The binder covered a mostly helical surface of a probable 2-phosphosulfolactate phosphatase from Thermaceae, where a small hydrophobic patch lay among charged and polar side chains.

Target sequence: MKKVRVYPLPPQALPQAEVMLVVDVIRATSTAVMFLEAGAEALWLTAGLEAACALKRNGELLAGEVGGLRPEGFDFGNSPREAALAELAGRTVIHATTNGTKAAHKAAQVAHEVLLASLLNAPAATQLAGRLGSDVAILCAGKEGQVGIDDLYTAGVLAQGLLAEGFEPEGDGAQMALHLAQKPALPLLRASEAALALAREGLAADVDFCAQLGFSERVPRLLERRGEALVFG

Starting minibinder, 73 residues: MTESQKKKLRRLIVADARLLLQNNPDAPADELKQFVIDNGKESIPGVSKEDIEEGLEQTKETIEELREKFKAQ

Co-folded model of the target and the binder:
């Protein structure tokens, strides 16, 4: 009856689901959670820096990254720790991501509800997903078409939370993720390709923060599509 | 820093301390302090060492409770 599937990468033909949790744990969806935790009224996900700049009209804040670092002229990089200290009440953040935005667009085409998830909000995200539907899928964004062990691990933790809500795992994706999630989070995330790249840029603290379980109860939920941007709140 | 930002900083300080203590519950207090200072300055623009030291003092009991929790494992 209640089922959860896991896609380690976006498939070409993404099946329909009632609820889809989108994961890009290092760092896009973790940072999105923290922008809402910091008080942002709305988060606009868009695919890349140029699109983000073109969307800015009336005091929206720009967030994104080049090589892991804050781009020139942007208000924020893609650091969930930086986001955690921001005071964003009443503000809109335009969040430029590539893999996370692409995955969110695919989810929006086939799911009634789209939520952004990470380890930071995993308990809240699974509780909300379970209230919103009985057919839940977890979509890992991947990194340029490659499976990220960090995303798949996070999907396993989310799947565990749904199993605690009476969901049954469906398919090999869910089985792989659940097996992976039996391991401690921090060593697994630190060993991922995404984490190693950030550590080389002096951003190891962000990786470690992304491994925190349940730091925030905020769950970014898709409210509307606005051209190529997706509005979360 | 506003009082709201100081509260948020204290949450991050505790999160950093938890990561260190999970891996080494016997970490000396000065190593824990330096770890939190380095992480705070590395990734949070505009946060001073003094801000972090104040937050560490204000979270001292919480951090020691975490240490005792992980030692009991």
């Amino acid at each position: 009856m209640k089922k959860v599937r896991v896609y380690p990468l976006p498939p070409q033909a993404l099946p329909q689901a009632e609820v889809m949790l989108v994961v890009d744990v290092i760092r896009a969806t973790s940072t999105a959670v923290m922008f809402l935790e910091a008080g942002a009224e709305a988060l606009w996900l868009t695919a890349g820096l140029e699109a983000a700049c073109a969307l800015k009209r009336n005091g929206e804040l720009l967030a994104g990254e080049v090589g892991g670092l804050r781009p020139e002229g942007f208000d924020f990089g893609n650091s969930p720790r930086e986001a955690a200290l921001a005071e964003l009440a009443g503000r809109t953040v335009i969040h430029a991501t590539t893999n996370g935005t692409k995955a969110a667009h695919k989810a929006a085409q086939v799911a009634h509800e789209v939520l952004l998830a990470s380890l930071l909000n995993a308990p809240a995200a699974t509780q909300l997903a379970g209230r919103l539907g009985s057919d839940v899928a977890i979509l890992c964004a991947g990194k340029e078409g490659q499976v990220g062990i960090d995303d798949l691990y996070t999907a396993g933790v989310l799947a565990q939370g749904l199993l605690a809500e009476g969901f049954e795992p469906e398919g090999d994706g869910a089985q792989m993720a659940l097996h992976l999630a039996q391991k401690p989070a921090l060593p697994l995330l630190r060993a991922s390709e995404a984490a190693l790249a950030l550590a080389r840029e002096g951003l190891a603290a962000d990786v470690d923060f992304c491994a925190q379980l349940g730091f925030s109860e905020r769950v970014p939920r898709l409210l509307e599509r606005r051209g190529e941007a997706l509005v979360f709140g | 820093m506003t009082e709201s930002q100081k509260k948020k900083l204290r949450r991050l300080i505790v999160a950093d301390a938890r990561l260190l203590l999970q891996n080494n519950p016997d970490a000396p207090a000065d190593e824990l302090k330096q770890f939190v200072i380095d992480n705070g300055k590395e990734s949070i623009p505009g946060v001073s060492k003094e801000d972090i030291e104040e937050g560490l003092e204000q979270t001292k009991e919480t951090i020691e409770e975490l240490r005792e929790k992980f030692k009991a494992q």

Every structure and outcome described here was computed, and none was measured.

The binder's first helix set L12 against target A84, L85, F209 and F215. On either side, binder R11 and D16 formed salt bridges with target E37 and R81, respectively. The second helix and the following loop reached target G202, A205, R81 and L85. Each design made one substitution in the template, meaning the best sequence so far, and was compared with it.

K8->F: predicted binding deteriorated sharply. The lysine, in the first helix, had rested on target L85 and hydrogen-bonded to the backbone of A86. Phenylalanine gave up that bond and reached target A84 and F215, while binder L12 lost touch with A84. The added hydrophobic contact apparently could not repay these losses.

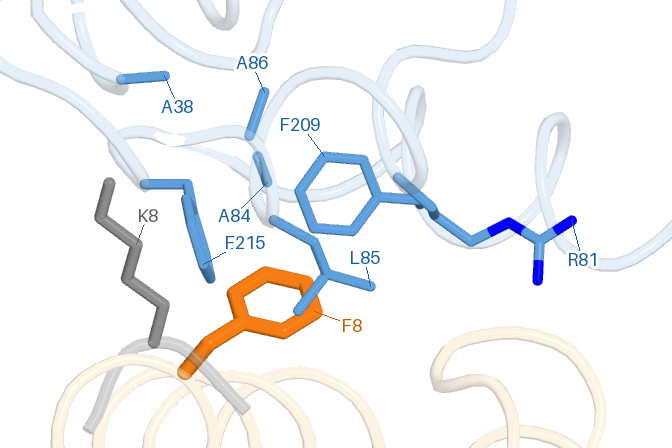
K8->F, with the old side chain in gray, the new one in orange and target residues, including A84, L85, A86 and F215, in blue. Throughout, dashed lines are the polar contacts of just the one model drawn; the text follows the consensus of the predictions, so the two can differ.

Put simply, S43->K made the binder stick far less tightly in the prediction. This serine at the end of the second helix had nestled against target R81 and hydrogen-bonded to it. With lysine, the binder could not be placed reliably, plausibly because a long, positive side chain crowded and repelled the arginine.

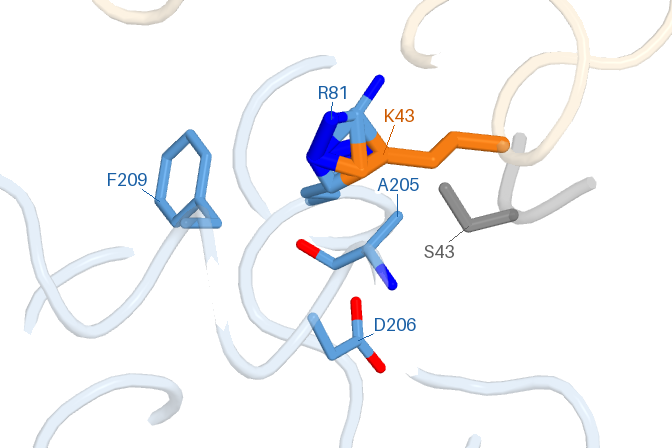
S43->K beside target R81, A205, D206 and F209.

A15->M was expected to leave the binder holding the target much more weakly. Alanine, in the first helix, had fitted against target Q212 and F215, with a hydrogen bond from its backbone to Q212. Methionine lay instead on target A84, L85, F209 and F215, and the whole binder shifted. New hydrogen bonds formed elsewhere, but binder T2, Q5 and K8 lost contacts with the target's A86–E87 loop.

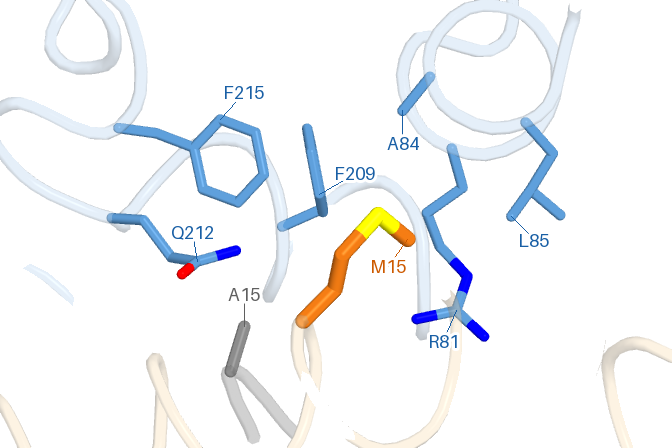
A15->M among target A84, L85, F209, Q212 and F215.

When A15->L was introduced, modelled binding also weakened greatly, and no dependable arrangement of the complex emerged. Together with the methionine result, this suggested that the helix passed too close to the target here to accommodate a large side chain.

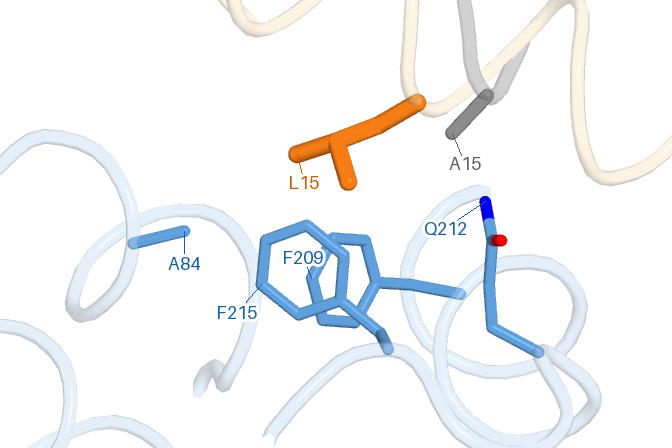
A15->L near target A84, F209, Q212 and F215.

L12->I: predicted binding held steady. Isoleucine kept leucine's contacts with target A84 and L85 but not those with F209 and F215. An aliphatic side chain of the same size seemed sufficient, although without a gain the template retained leucine.

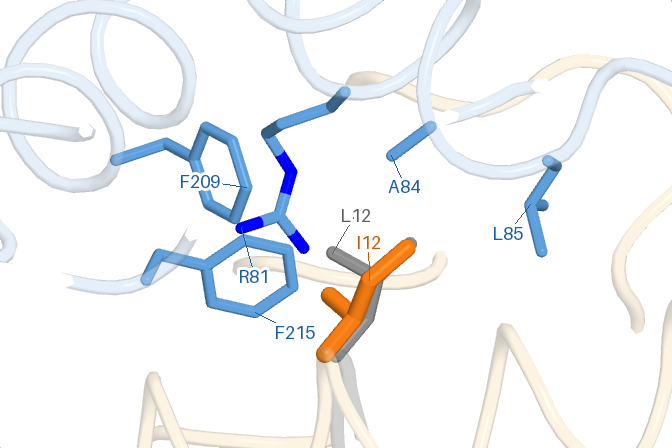
L12->I with target A84, L85, F209 and F215.

In plain terms, L12->F greatly loosened the binder's computed grip. Of leucine's target partners, phenylalanine kept only F209, and binder Q5 and A15 no longer rested on target E87 and Q212, respectively. The rigid ring probably fitted the patch poorly and disturbed the seating of the helix.

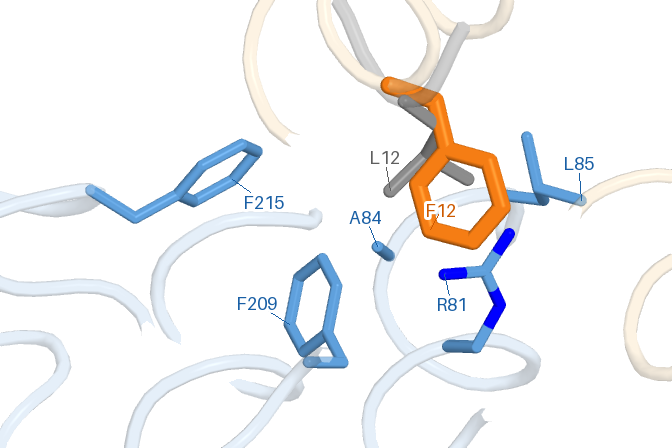
L12->F with target A84, L85, F209 and F215.

L19->T was predicted to leave the binder attached far more tightly. Leucine, late in the first helix, had lain against target D208 and Q212. Threonine kept the D208 contact and hydrogen-bonded to Q212, so a small hydroxyl-bearing residue appeared to suit these polar neighbours better. Elsewhere, the backbone of binder Q5 bonded to target E87, and binder A15 met target F209. This design became the template.

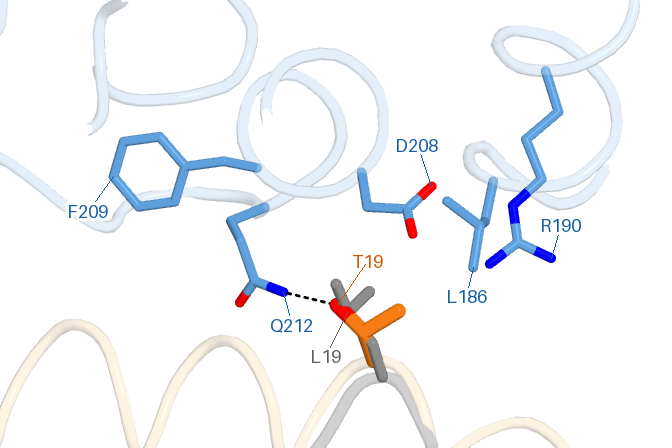
L19->T near target D208, F209 and Q212.

With I44->N introduced, modelled binding improved, and the substitution was carried forward. In the loop after the second helix, isoleucine had touched target R81 and L85. Asparagine stayed on L85 and hydrogen-bonded to the R81 backbone. Binder E42 also settled against target L203 and A205, and binder S43 against R81, suggesting a better fit for the whole segment.

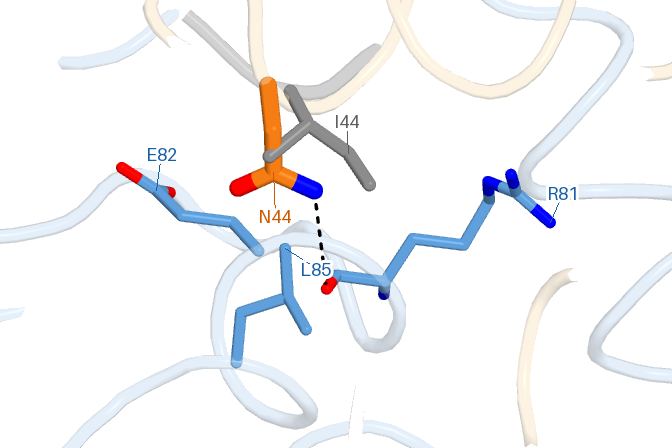
I44->N beside target R81, E82 and L85.

N39->K: computed binding stayed about level, and the template was unchanged. In the second helix, lysine preserved asparagine's contact with target A205 and the hydrogen bond from its backbone to target R81. It added a salt bridge to target D208, but such pairs often barely repay the cost of shedding water, which may have applied here.

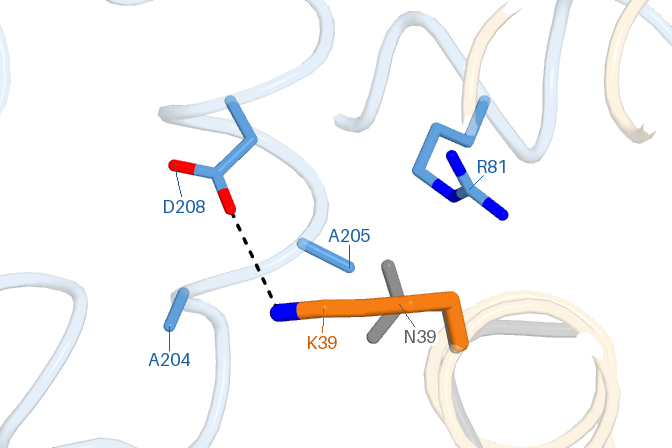
N39->K near target R81, A205 and D208.

Simply stated, N44->L made the binder stick much as before in the prediction, so asparagine stayed. Leucine leaned on target R81, giving up the backbone hydrogen bond and the L85 contact, while binder S43 lost its packing against R81. The hydrogen bond thus seemed dispensable. The earlier gain may have owed more to removing the β-branched isoleucine from this loop.

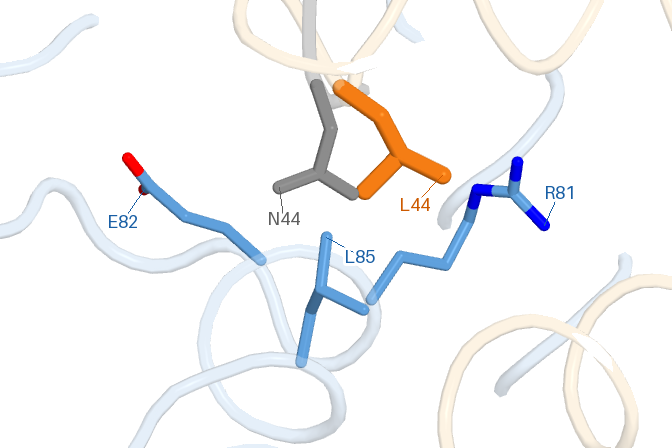
N44->L beside target R81, E82 and L85.

V47->M was expected to leave binding about as tight, and was not retained. Both side chains only grazed target L85 from their loop position. Binder N44 lost its bond to the backbone of target R81, again without evident cost.

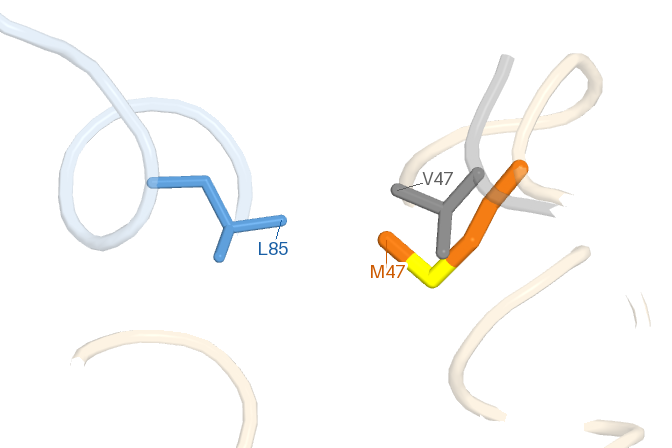
V47->M near target L85.

Once G40->M was introduced, predicted binding improved, giving a new template. Glycine, in the second helix, had scarcely reached target R81, and methionine merely brushed R81 and L85, so direct contact did not explain the gain. The effect may have been indirect: binder K8 bonded to the backbone of target A38, and binder L9 and L12 met target L85 and R81, respectively. Meanwhile, L12 left target A84, and the backbone of binder N39 lost its bond to R81.

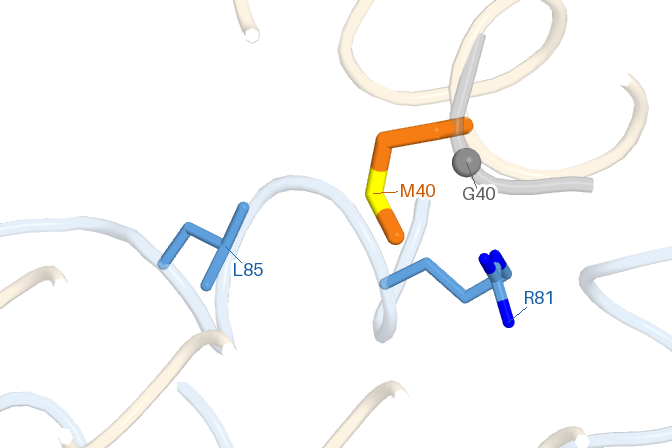
G40->M near target R81 and L85.

E42->S: modelled binding held steady, and the template kept glutamate. That second-helix residue had stretched along target G202, L203 and A205, hydrogen-bonding to the backbones of A204 and A205. Serine bonded only to the G202 backbone, implying that the more extensive contacts brought little net benefit.

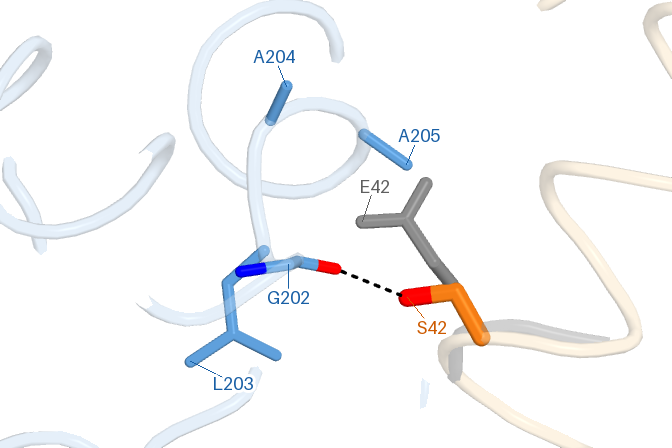
E42->S alongside target G202, L203, A204 and A205.

In short, L12->A made the binder's predicted hold far weaker. In this template, leucine had pressed against target R81, L85 and F209, whereas alanine yielded no trustworthy model of the complex. A methyl group was presumably too small to fill the centre of the interface.

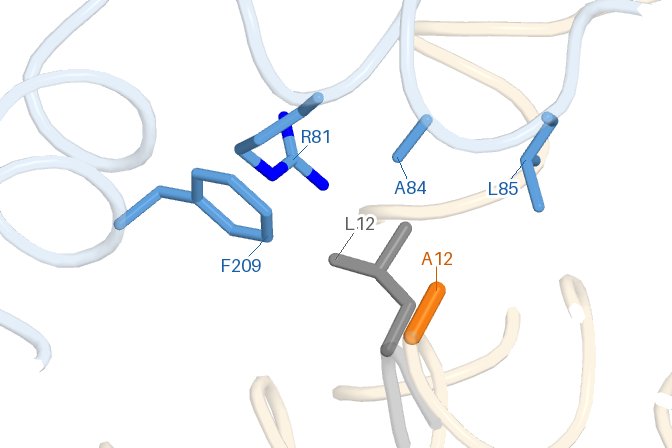
L12->A with target R81, A84, L85 and F209.

T19->E was computed to leave the binder less tightly bound. Glutamate reached target L186 and formed a salt bridge with R190, but it sacrificed threonine's hydrogen bond to Q212 and brought a negative charge close to D208. Binder R18 also lost its bond to target Q212, and binder Q22 its contact with L186. Repulsion and these losses probably outweighed the new ion pair.

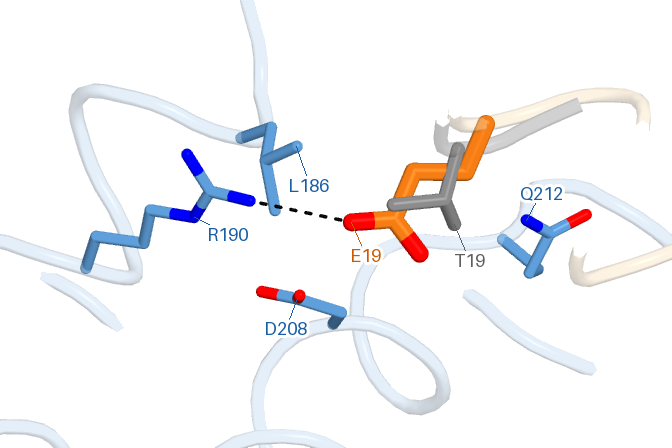
T19->E among target L186, R190, D208 and Q212.

When Q22->R was introduced, predicted binding stayed about the same, and glutamine was kept. It had touched target L186 from the end of the first helix, while arginine found no lasting partner. This peripheral contact apparently mattered little.

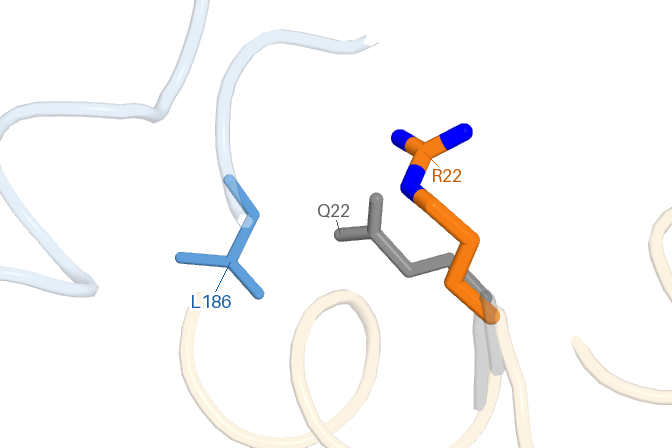
Q22->R near target L186.

The best design overall carried L19->T/G40->M/I44->N. Its interface was modelled with confidence, and its predicted binding ranked far above that of the starting sequence.

Final sequence: MTESQKKKLRRLIVADARTLLQNNPDAPADELKQFVIDNMKESNPGVSKEDIEEGLEQTKETIEELREKFKAQ

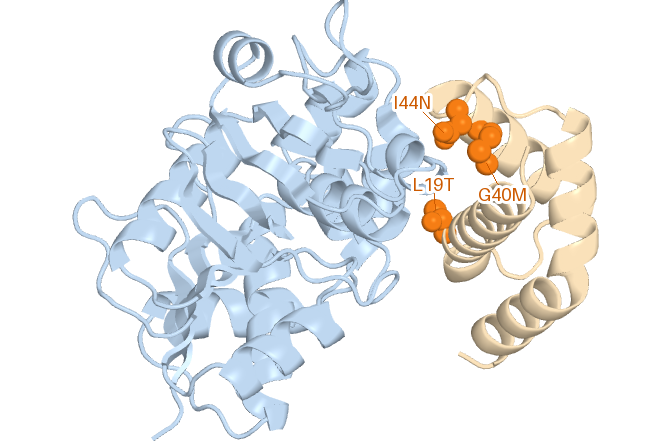
The final complex, with the target in pale blue, the binder in pale orange and the side chains from L19->T/G40->M/I44->N as orange spheres.

For this target, the predictions favored a first helix seated closely on the patch around L85 and F209, with leucine or isoleucine at binder position 12 and a small alanine at 15. Around that centre they favored polar binder residues matched to their partners: K8 bonding to the target backbone, T19 to target Q212 and S43 to target R81. Binder R11 and D16 kept their salt bridges to target E37 and R81, though neither was varied. Methionine at 40 and asparagine or leucine at 44 appeared to support the fit, while the substitutions tried at 22, 39, 42 and 47 made little difference. The predictions disfavored phenylalanine at 8 or 12, alanine at 12, bulk at 15, leucine at 19, and like charges brought together, as with glutamate at 19 beside target D208 or lysine at 43 beside target R81.